# Side chains at the interface between a minibinder and a GrpB family protein

The surface covered by this 65-residue minibinder, on a GrpB family protein from Actinomycetes, had three main parts: a cluster of basic side chains, a loop bearing a tryptophan, and a helix with aspartates near its start. All structures and binding effects here were predicted by a model, and none is an experimental finding.

Target sequence: MPFPDELGQVVVVEYRPEWPTEFEQLAGRLRQSLAGLAVAVDHVGSTSVPGLPAKDCVDVQVRMDSIDEVRDIPLLAAIGFRCRPEPWNRMEVSAGHHCRKLVFAPPIGARRCNVHLRESTGPNARFALLFRDYLRADETARRSWGAFKQRLALSVPDLSDYGQIKAPATEVLMEGAERWAAATGWQPRDV

Starting binder: MELFFDDKNDFYDYLYENDPDFLKTPELKKLEKRMEKAGHDGDNPATELVFSQMNKLLKKYRKKK

Modelled complex:
Amino acid sequence: MPFPDELGQVVVVEYRPEWPTEFEQLAGRLRQSLAGLAVAVDHVGSTSVPGLPAKDCVDVQVRMDSIDEVRDIPLLAAIGFRCRPEPWNRMEVSAGHHCRKLVFAPPIGARRCNVHLRESTGPNARFALLFRDYLRADETARRSWGAFKQRLALSVPDLSDYGQIKAPATEVLMEGAERWAAATGWQPRDV
Amino acid sequence: MELFFDDKNDFYDYLYENDPDFLKTPELKKLEKRMEKAGHDGDNPATELVFSQMNKLLKKYRKKK
Repeated sequence: MPFPDELGQVVVVEYRPEWPTEFEQLAGRLRQSLAGLAVAVDHVGSTSVPGLPAKDCVDVQVRMDSIDEVRDIPLLAAIGFRCRPEPWNRMEVSAGHHCRKLVFAPPIGARRCNVHLRESTGPNARFALLFRDYLRADETARRSWGAFKQRLALSVPDLSDYGQIKAPATEVLMEGAERWAAATGWQPRDV
Repeated sequence: MELFFDDKNDFYDYLYENDPDFLKTPELKKLEKRMEKAGHDGDNPATELVFSQMNKLLKKYRKKK
């Protein structure tokens, strides 16, 4: 449990250089367990962007040719990963499309992470890669986004509203990311 | 300091361990149906609005000792 009963603040820390190494350790275990079922294992989210302040939780995306609960859940359970049961962790809407996904919590006591299994051609998988690659490439966007998140966490009168306030800003950011992708010819790719 | 969560997974992990009766409340169940219908793609405004309401509901529930 990352939060005791009295913790009432969003914990955004400066970028930690160990995050890529921690990702690679997780990715190695996931590749071994899923073998050829995984098209790629991606470091995603804010911890995948050097220099970006982030919550200390590593986000991993596994791009699958297809998702199969009966097959995939036991494979990850064998290495201690726990499939989340909540309905919003089984499907998401991206670019107007319903996309299946699975989300796994790490083994008890292990490095705090979220593992997302997504279909490799899905817009949800593309969104995660675009977020990462845009913020890796554009220092102004990265710096401003980091400053925004840190100041928002310190400034909201009710911290339970942090995500609600951040969400429309993320939409503005990702409009910029889409324009960047069009201008540069960016395509999602393996690794 | 007031209890809150910026991550839905942390919210549910807390509830499973510490407040499982809250998971049964009709008020939370209603919000869960709204969350499911809203979908999710990163920081989707509709899902984040519902999640803010879930946090506030938990805060109100916890103040009743």

Each design was made from the running best and compared with it. Target residues are labelled as such, and all others belong to the binder.

## Design 1: Leu3 to Tyr, Asp13 to Arg

The predicted binding verdict on Leu3 to Tyr with Asp13 to Arg: greatly worsened. The model could no longer place the binder reliably. Asp13, in the first helix, had formed a salt bridge with target Arg84, so arginine probably turned attraction into repulsion. Leu3 had only brushed target Asp5, although its share in the loss was not tested separately.

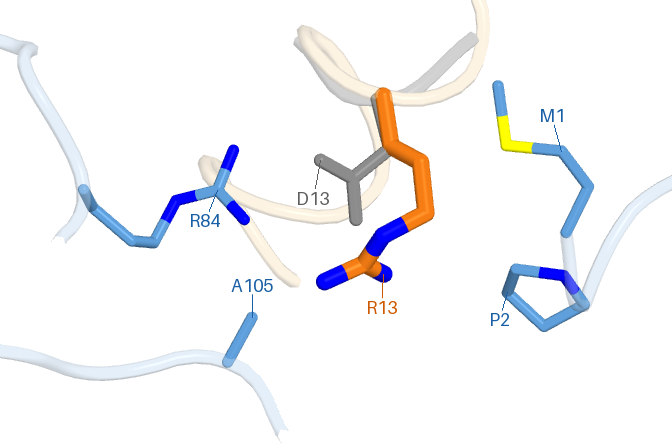
Asp13 to Arg overlaid on the earlier pose, with the old side chain gray, the new one orange, and target Met1, Pro2, Arg84 and Ala105 blue. In every panel, a dashed line is a polar contact in that particular model; the discussion ignores those that don't recur across predictions.

## Design 2: Asn9 to Gln, Lys56 to Gln

I'd call Asn9 to Gln with Lys56 to Gln a heavy loser for predicted binding. No dependable complex emerged. Asn9 had hydrogen-bonded to target Arg84, Asn89 and Asn114, an arrangement that a longer amide may not have fitted. In the fourth helix, Lys56 also gave up the charge that had paired with target Asp161.

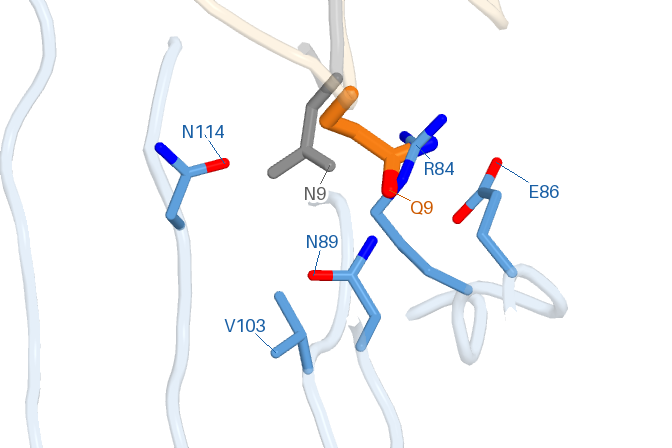
Asn9 to Gln overlaid on the earlier pose, among target Arg84, Asn89 and Asn114.

## Design 3: Glu2 to Arg, Met35 to Leu, Arg62 to Glu

The computed outcome of Glu2 to Arg, Met35 to Leu and Arg62 to Glu was a large loss of binding. The binder's placement became uncertain, and the old contacts did not readily explain why. Met35 had rested against target Trp88, but Glu2 had sat near the like charge of target Asp158, and Arg62 had no lasting target contact.

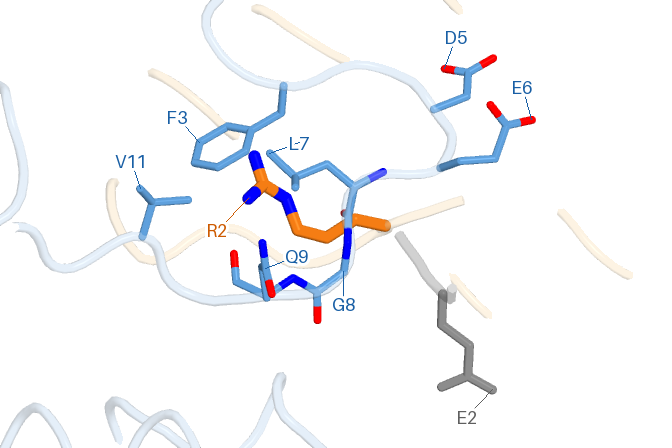
Glu2 to Arg overlaid on the earlier pose, near target Asp5, Glu6 and Leu7.

## Design 4: Lys8 to Tyr, Lys56 to Leu

For Lys8 to Tyr with Lys56 to Leu, the modelled binding verdict was much worse. No trustworthy arrangement was found. Lys8 had lain against target Trp88, where a rigid ring may have fitted poorly, and leucine could not replace the salt bridge from Lys56 to target Asp161. Either change could have been responsible.

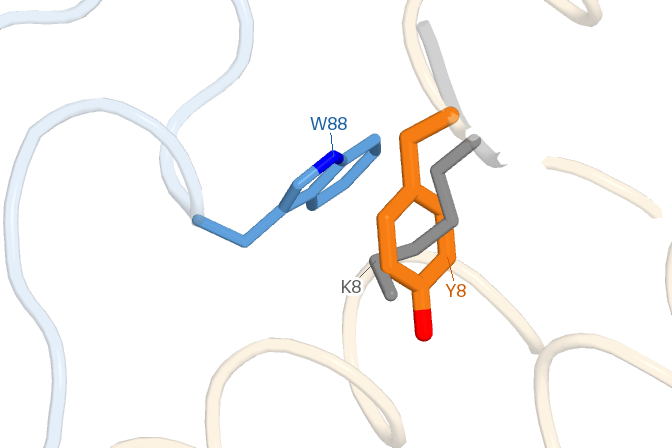
Lys8 to Tyr overlaid on the earlier pose, beside target Trp88.

## Design 5: Gly39 to Val, His40 to Met, Asn55 to Gln

I'd call Gly39 to Val, His40 to Met and Asn55 to Gln together a big winner for predicted binding. In the third helix, Gly39 and His40 had hardly reached the target. Val39 now packed against target Trp88 and Met91, while Met40 lay against target Met91 and His98 and made a backbone hydrogen bond to the latter. Gln55 touched target Ser160, as asparagine had.

Covering those aromatic and nonpolar side chains probably drove the gain, though no change was tested alone. The gain came even though Asn9 lost some of its hydrogen bonding. All three changes were carried forward in the new running best.

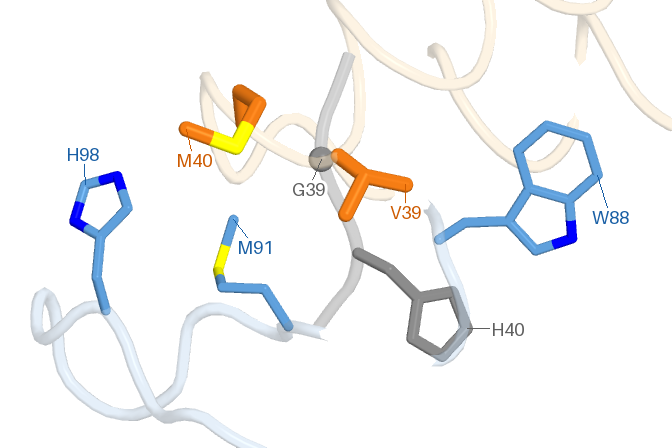
His40 to Met and Gly39 to Val with target Trp88, Met91 and His98, the old binder overlaid on the new pose.

## Design 6: Glu48 to Gln, Ser52 to Asp

The outcome of Glu48 to Gln with Ser52 to Asp was no real change in predicted binding. Both positions faced the target helix, and Gln48 still touched target Gly163 and Gln164. Asp52 leaned on target Ser160 but lost serine's hydrogen bonds to that residue and target Asp161.

The salt bridges of Lys56 and Lys59 also disappeared, while Leu3 and Asp6 picked up contacts. Either those compensated or this polar patch contributed little. The running best stayed.

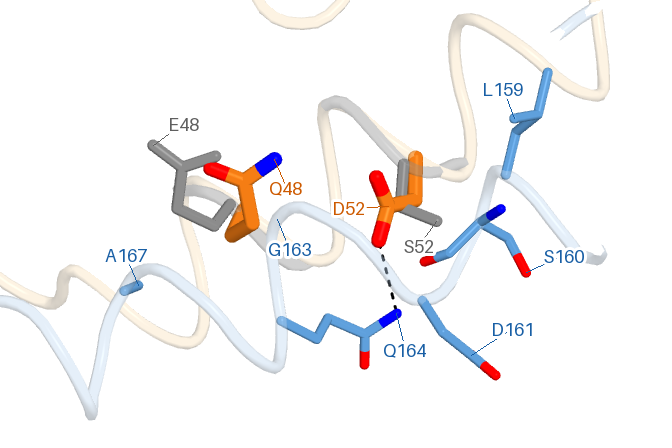
Ser52 to Asp and Glu48 to Gln opposite target Ser160, Asp161, Gly163 and Gln164.

## Design 7: Glu48 to Arg, Ser52 to Asp

The computed binding verdict on Glu48 to Arg with Ser52 to Asp: worsened. Arg48 lay against target Gln164 and Ala167, Asp52 only grazed the surface, and the same salt bridges were lost as in design 6. Since those two designs differed only at position 48, arginine apparently suited it less than glutamine, perhaps through its bulk or charge.

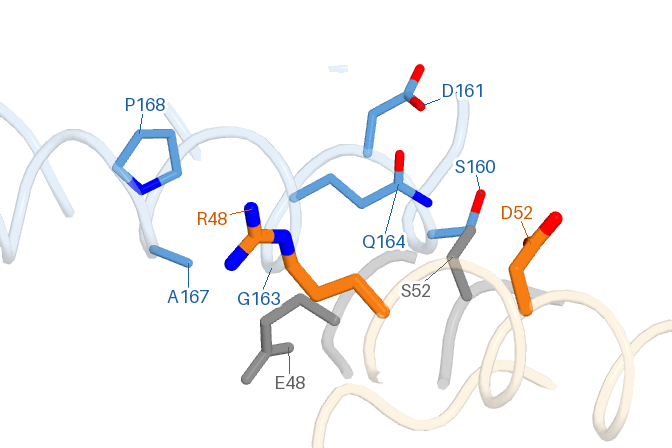
Glu48 to Arg and Ser52 to Asp opposite target Ser160, Asp161, Gln164 and Ala167.

## Design 8: Gly42 to Leu, Glu48 to Leu

I'd call Gly42 to Leu with Glu48 to Leu a major loser for modelled binding. The contacts alone did not explain it: Leu42 gained packing against target Val93 and His98, and Leu48 still reached target Gly163 and Gln164, though no longer Ala167. The binder's loop may have needed glycine's flexibility, or position 48 a polar tip.

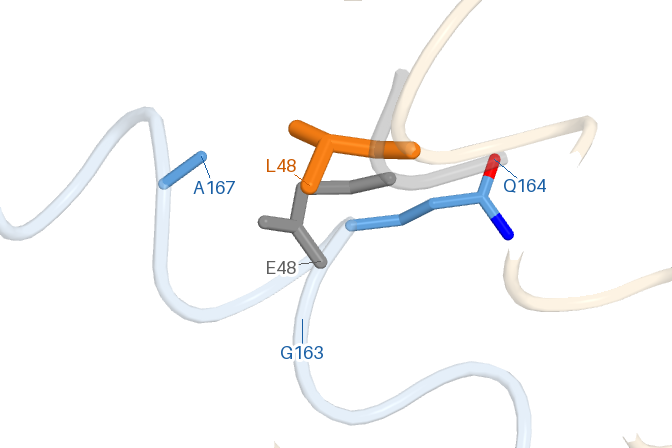
Glu48 to Leu beside target Gly163, Gln164 and Ala167.

## Design 9: Met35 to Leu, Leu49 to Phe

The predicted outcome of Met35 to Leu with Leu49 to Phe was essentially unchanged binding. Leu35 covered target Trp88 as methionine had, making it a less likely sole cause of the loss in design 3. Phe49 made fuller contact with target Gln164, but Val39 lost touch with target Met91. Neither change was kept.

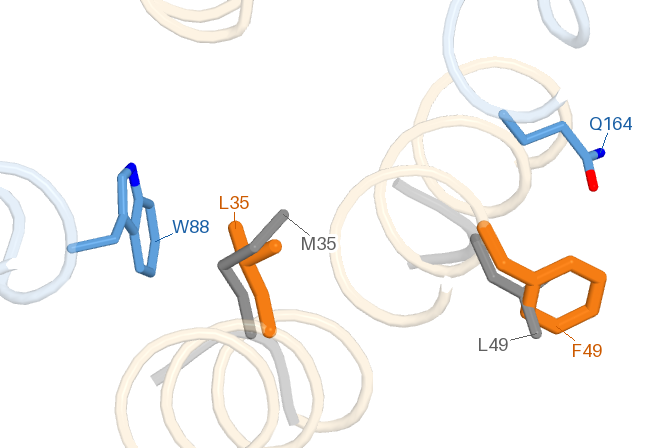
Met35 to Leu and Leu49 to Phe with target Trp88 and Gln164.

## Design 10: Phe4 to Val, Asp13 to Lys, Val39 to Glu

For Phe4 to Val, Asp13 to Lys and Val39 to Glu, the predicted binding verdict was far worse. The model settled on no convincing complex, and each change offered a possible reason. Valine removed the ring that had covered target Leu159 and Ser160, lysine put a positive charge where target Arg84 had found an acid, and glutamate replaced a nonpolar partner of target Trp88 and Met91.

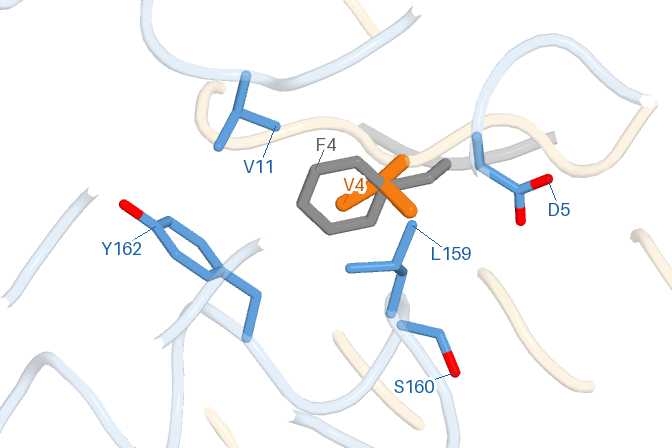
Phe4 to Val overlaid on the earlier pose, near target Val11, Leu159 and Ser160.

## Design 11: Met1 to Ala, Glu32 to Gln, Glu48 to Gln

I'd call Met1 to Ala, Glu32 to Gln and Glu48 to Gln neutral for expected binding. Position 1 had no persistent contact either way. Gln32 stayed against target Trp88 and Gln48 against target Gly163, Gln164 and Ala167, suggesting that shape mattered more than negative charge at both sites. The running best was retained.

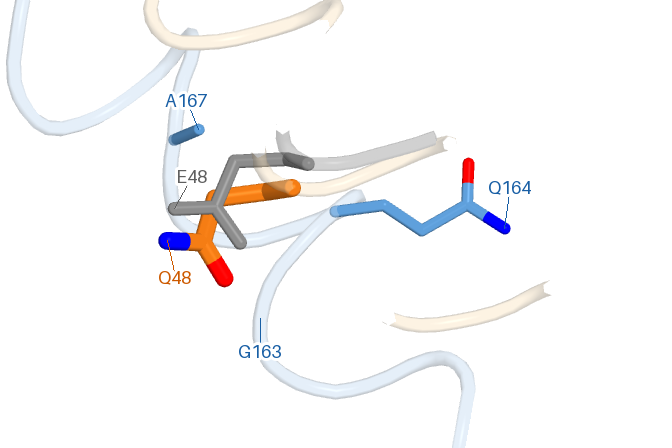
Glu48 to Gln beside target Gly163, Gln164 and Ala167.

## Design 12: Met1 to Ser, Glu2 to Lys

The outcome of Met1 to Ser with Glu2 to Lys was no appreciable shift in computed binding. This end of the binder at most skimmed the target before and after, which probably explained why even a charge reversal was tolerated. Neither change went forward.

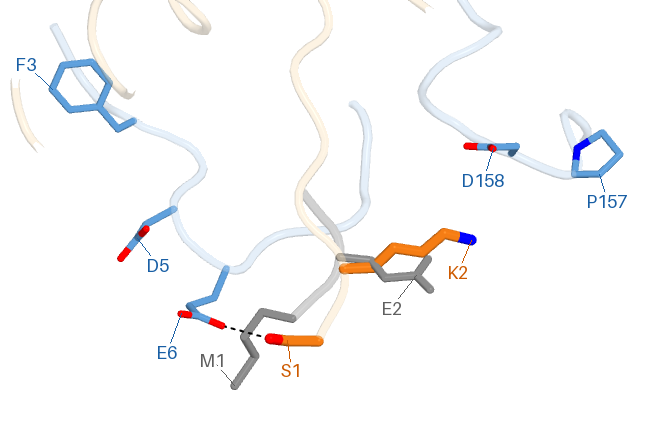
Glu2 to Lys and Met1 to Ser near target Asp5, Glu6, Pro157 and Asp158.

## Design 13: Met40 to Leu, Gln55 to Asn

The modelled binding verdict on Met40 to Leu with Gln55 to Asn: steady. Leu40 no longer packed against target His98, but kept the backbone hydrogen bond to it and the contact with target Met91. Asn55 lost touch with target Ser160. Restoring that asparagine at no evident cost pointed to positions 39 and 40 as the likelier source of design 5's gain. The running best stood.

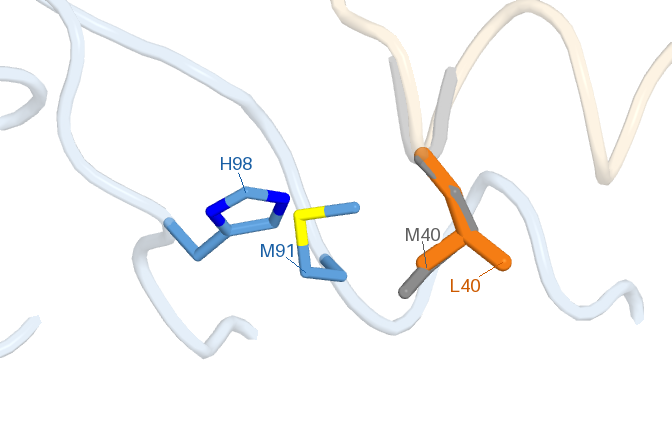
Met40 to Leu beside target Met91 and His98.

## Design 14: Asn9 to Asp, Tyr12 to Met, Asp13 to Gln

I'd call Asn9 to Asp, Tyr12 to Met and Asp13 to Gln a severe loser for predicted binding. Asp9 still met target Arg84 and Asn89, and Met12 still touched target Glu86 and Trp88. However, Gln13 offered target Arg84 only a hydrogen bond instead of a salt bridge, and Lys8 left target Trp88. The lost charge pair, the missing aromatic ring or the new acid near target Glu86 could each have contributed.

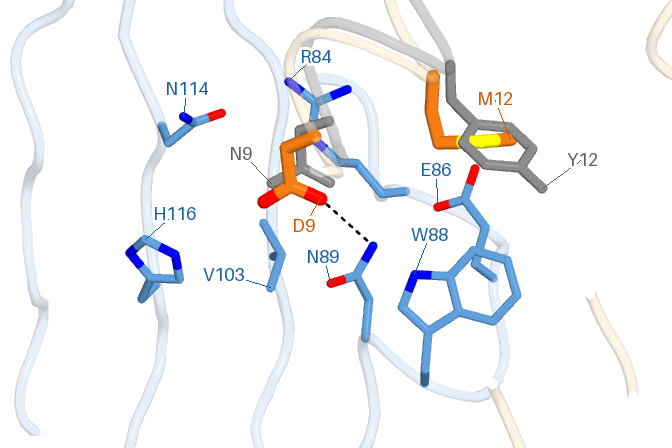
Asn9 to Asp and Tyr12 to Met among target Arg84, Glu86, Trp88 and Asn89.

## Design 15: Glu2 to Lys, Asp6 to Gly

The expected outcome of Glu2 to Lys with Asp6 to Gly was much the same binding. Lys2 reached target Gly8, while glycine gave up Asp6's salt bridge to target Lys55. That loop interaction was apparently dispensable or offset by the new contact. Neither change was adopted.

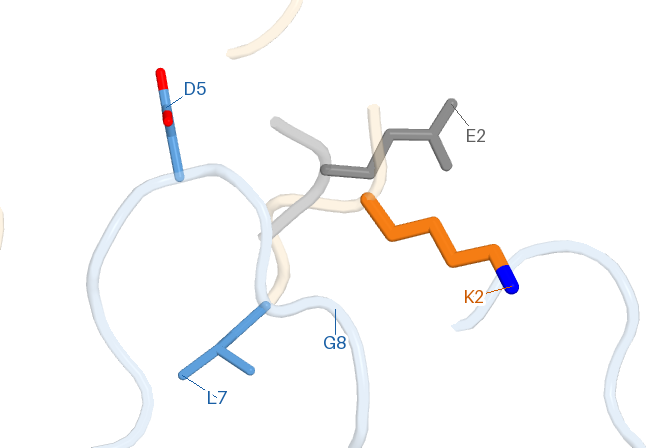
Glu2 to Lys near target Asp5, Leu7 and Gly8.

## Design 16: Asp10 to Glu, Lys59 to Arg

The predicted binding verdict on Asp10 to Glu with Lys59 to Arg: improved. Glu10 preserved the salt bridge to target Arg112 and added packing against it and target Met1, plausibly through its longer reach. Arg59 kept the bridge to target Asp158.

Elsewhere, Asp7 gained a hydrogen bond to target Asn114, Asp6 traded its bridge to target Lys55 for a backbone hydrogen bond, and Lys8 left target Trp88. The two changes could not be credited separately, and both were kept.

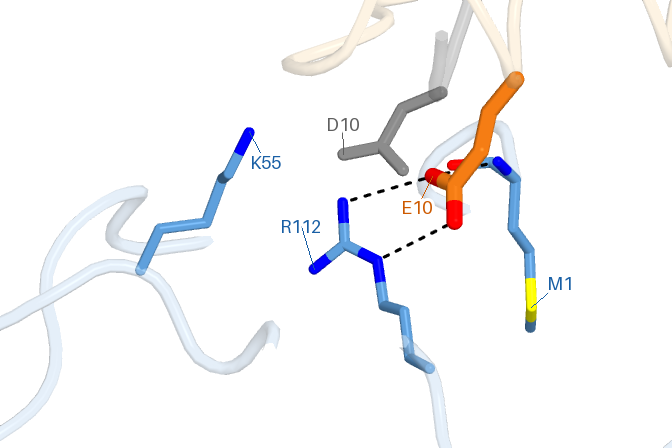
Asp10 to Glu with target Met1, Lys55 and Arg112.

## What this target wants from a binder

Design 16 was the overall best, predicted to bind far better than the start. It carried Asp10 to Glu, Gly39 to Val, His40 to Met, Asn55 to Gln and Lys59 to Arg.

Final binder: MELFFDDKNEFYDYLYENDPDFLKTPELKKLEKRMEKAVMDGDNPATELVFSQMQKLLRKYRKKK

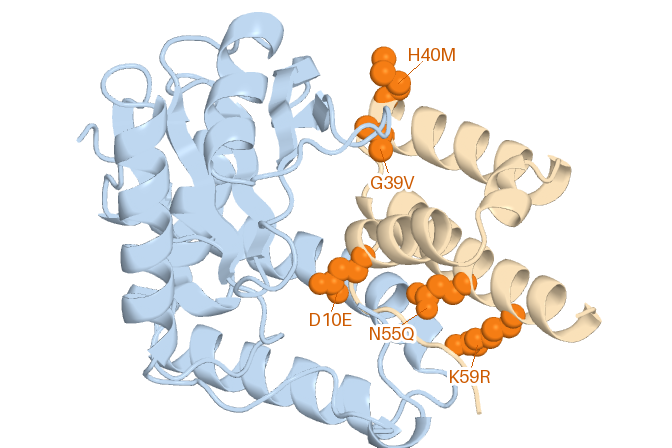
The final complex, with the target pale blue, the binder pale orange, and side chains that differ from the start as orange spheres.

The predictions favored acids facing the basic cluster: Asp7 at target Lys55, Glu10 at target Arg112, and Asp13 at target Arg82 and Arg84, with Asn9 hydrogen-bonding alongside. Around target Trp88 and Met91, they favored aromatic and nonpolar cover from Tyr12, Val39, and methionine or leucine at positions 35 and 40. Along the target helix, they favored keeping Phe4 and either glutamate or glutamine at position 48. Lys56 and Arg59 complemented the target's aspartates there, although salt bridges at those sites appeared less essential.

The predictions argued against a positive charge at position 13, an acid at 39, arginine at 48, and replacing Asn9 or Gly42, with the caution that most of this evidence came from combined changes.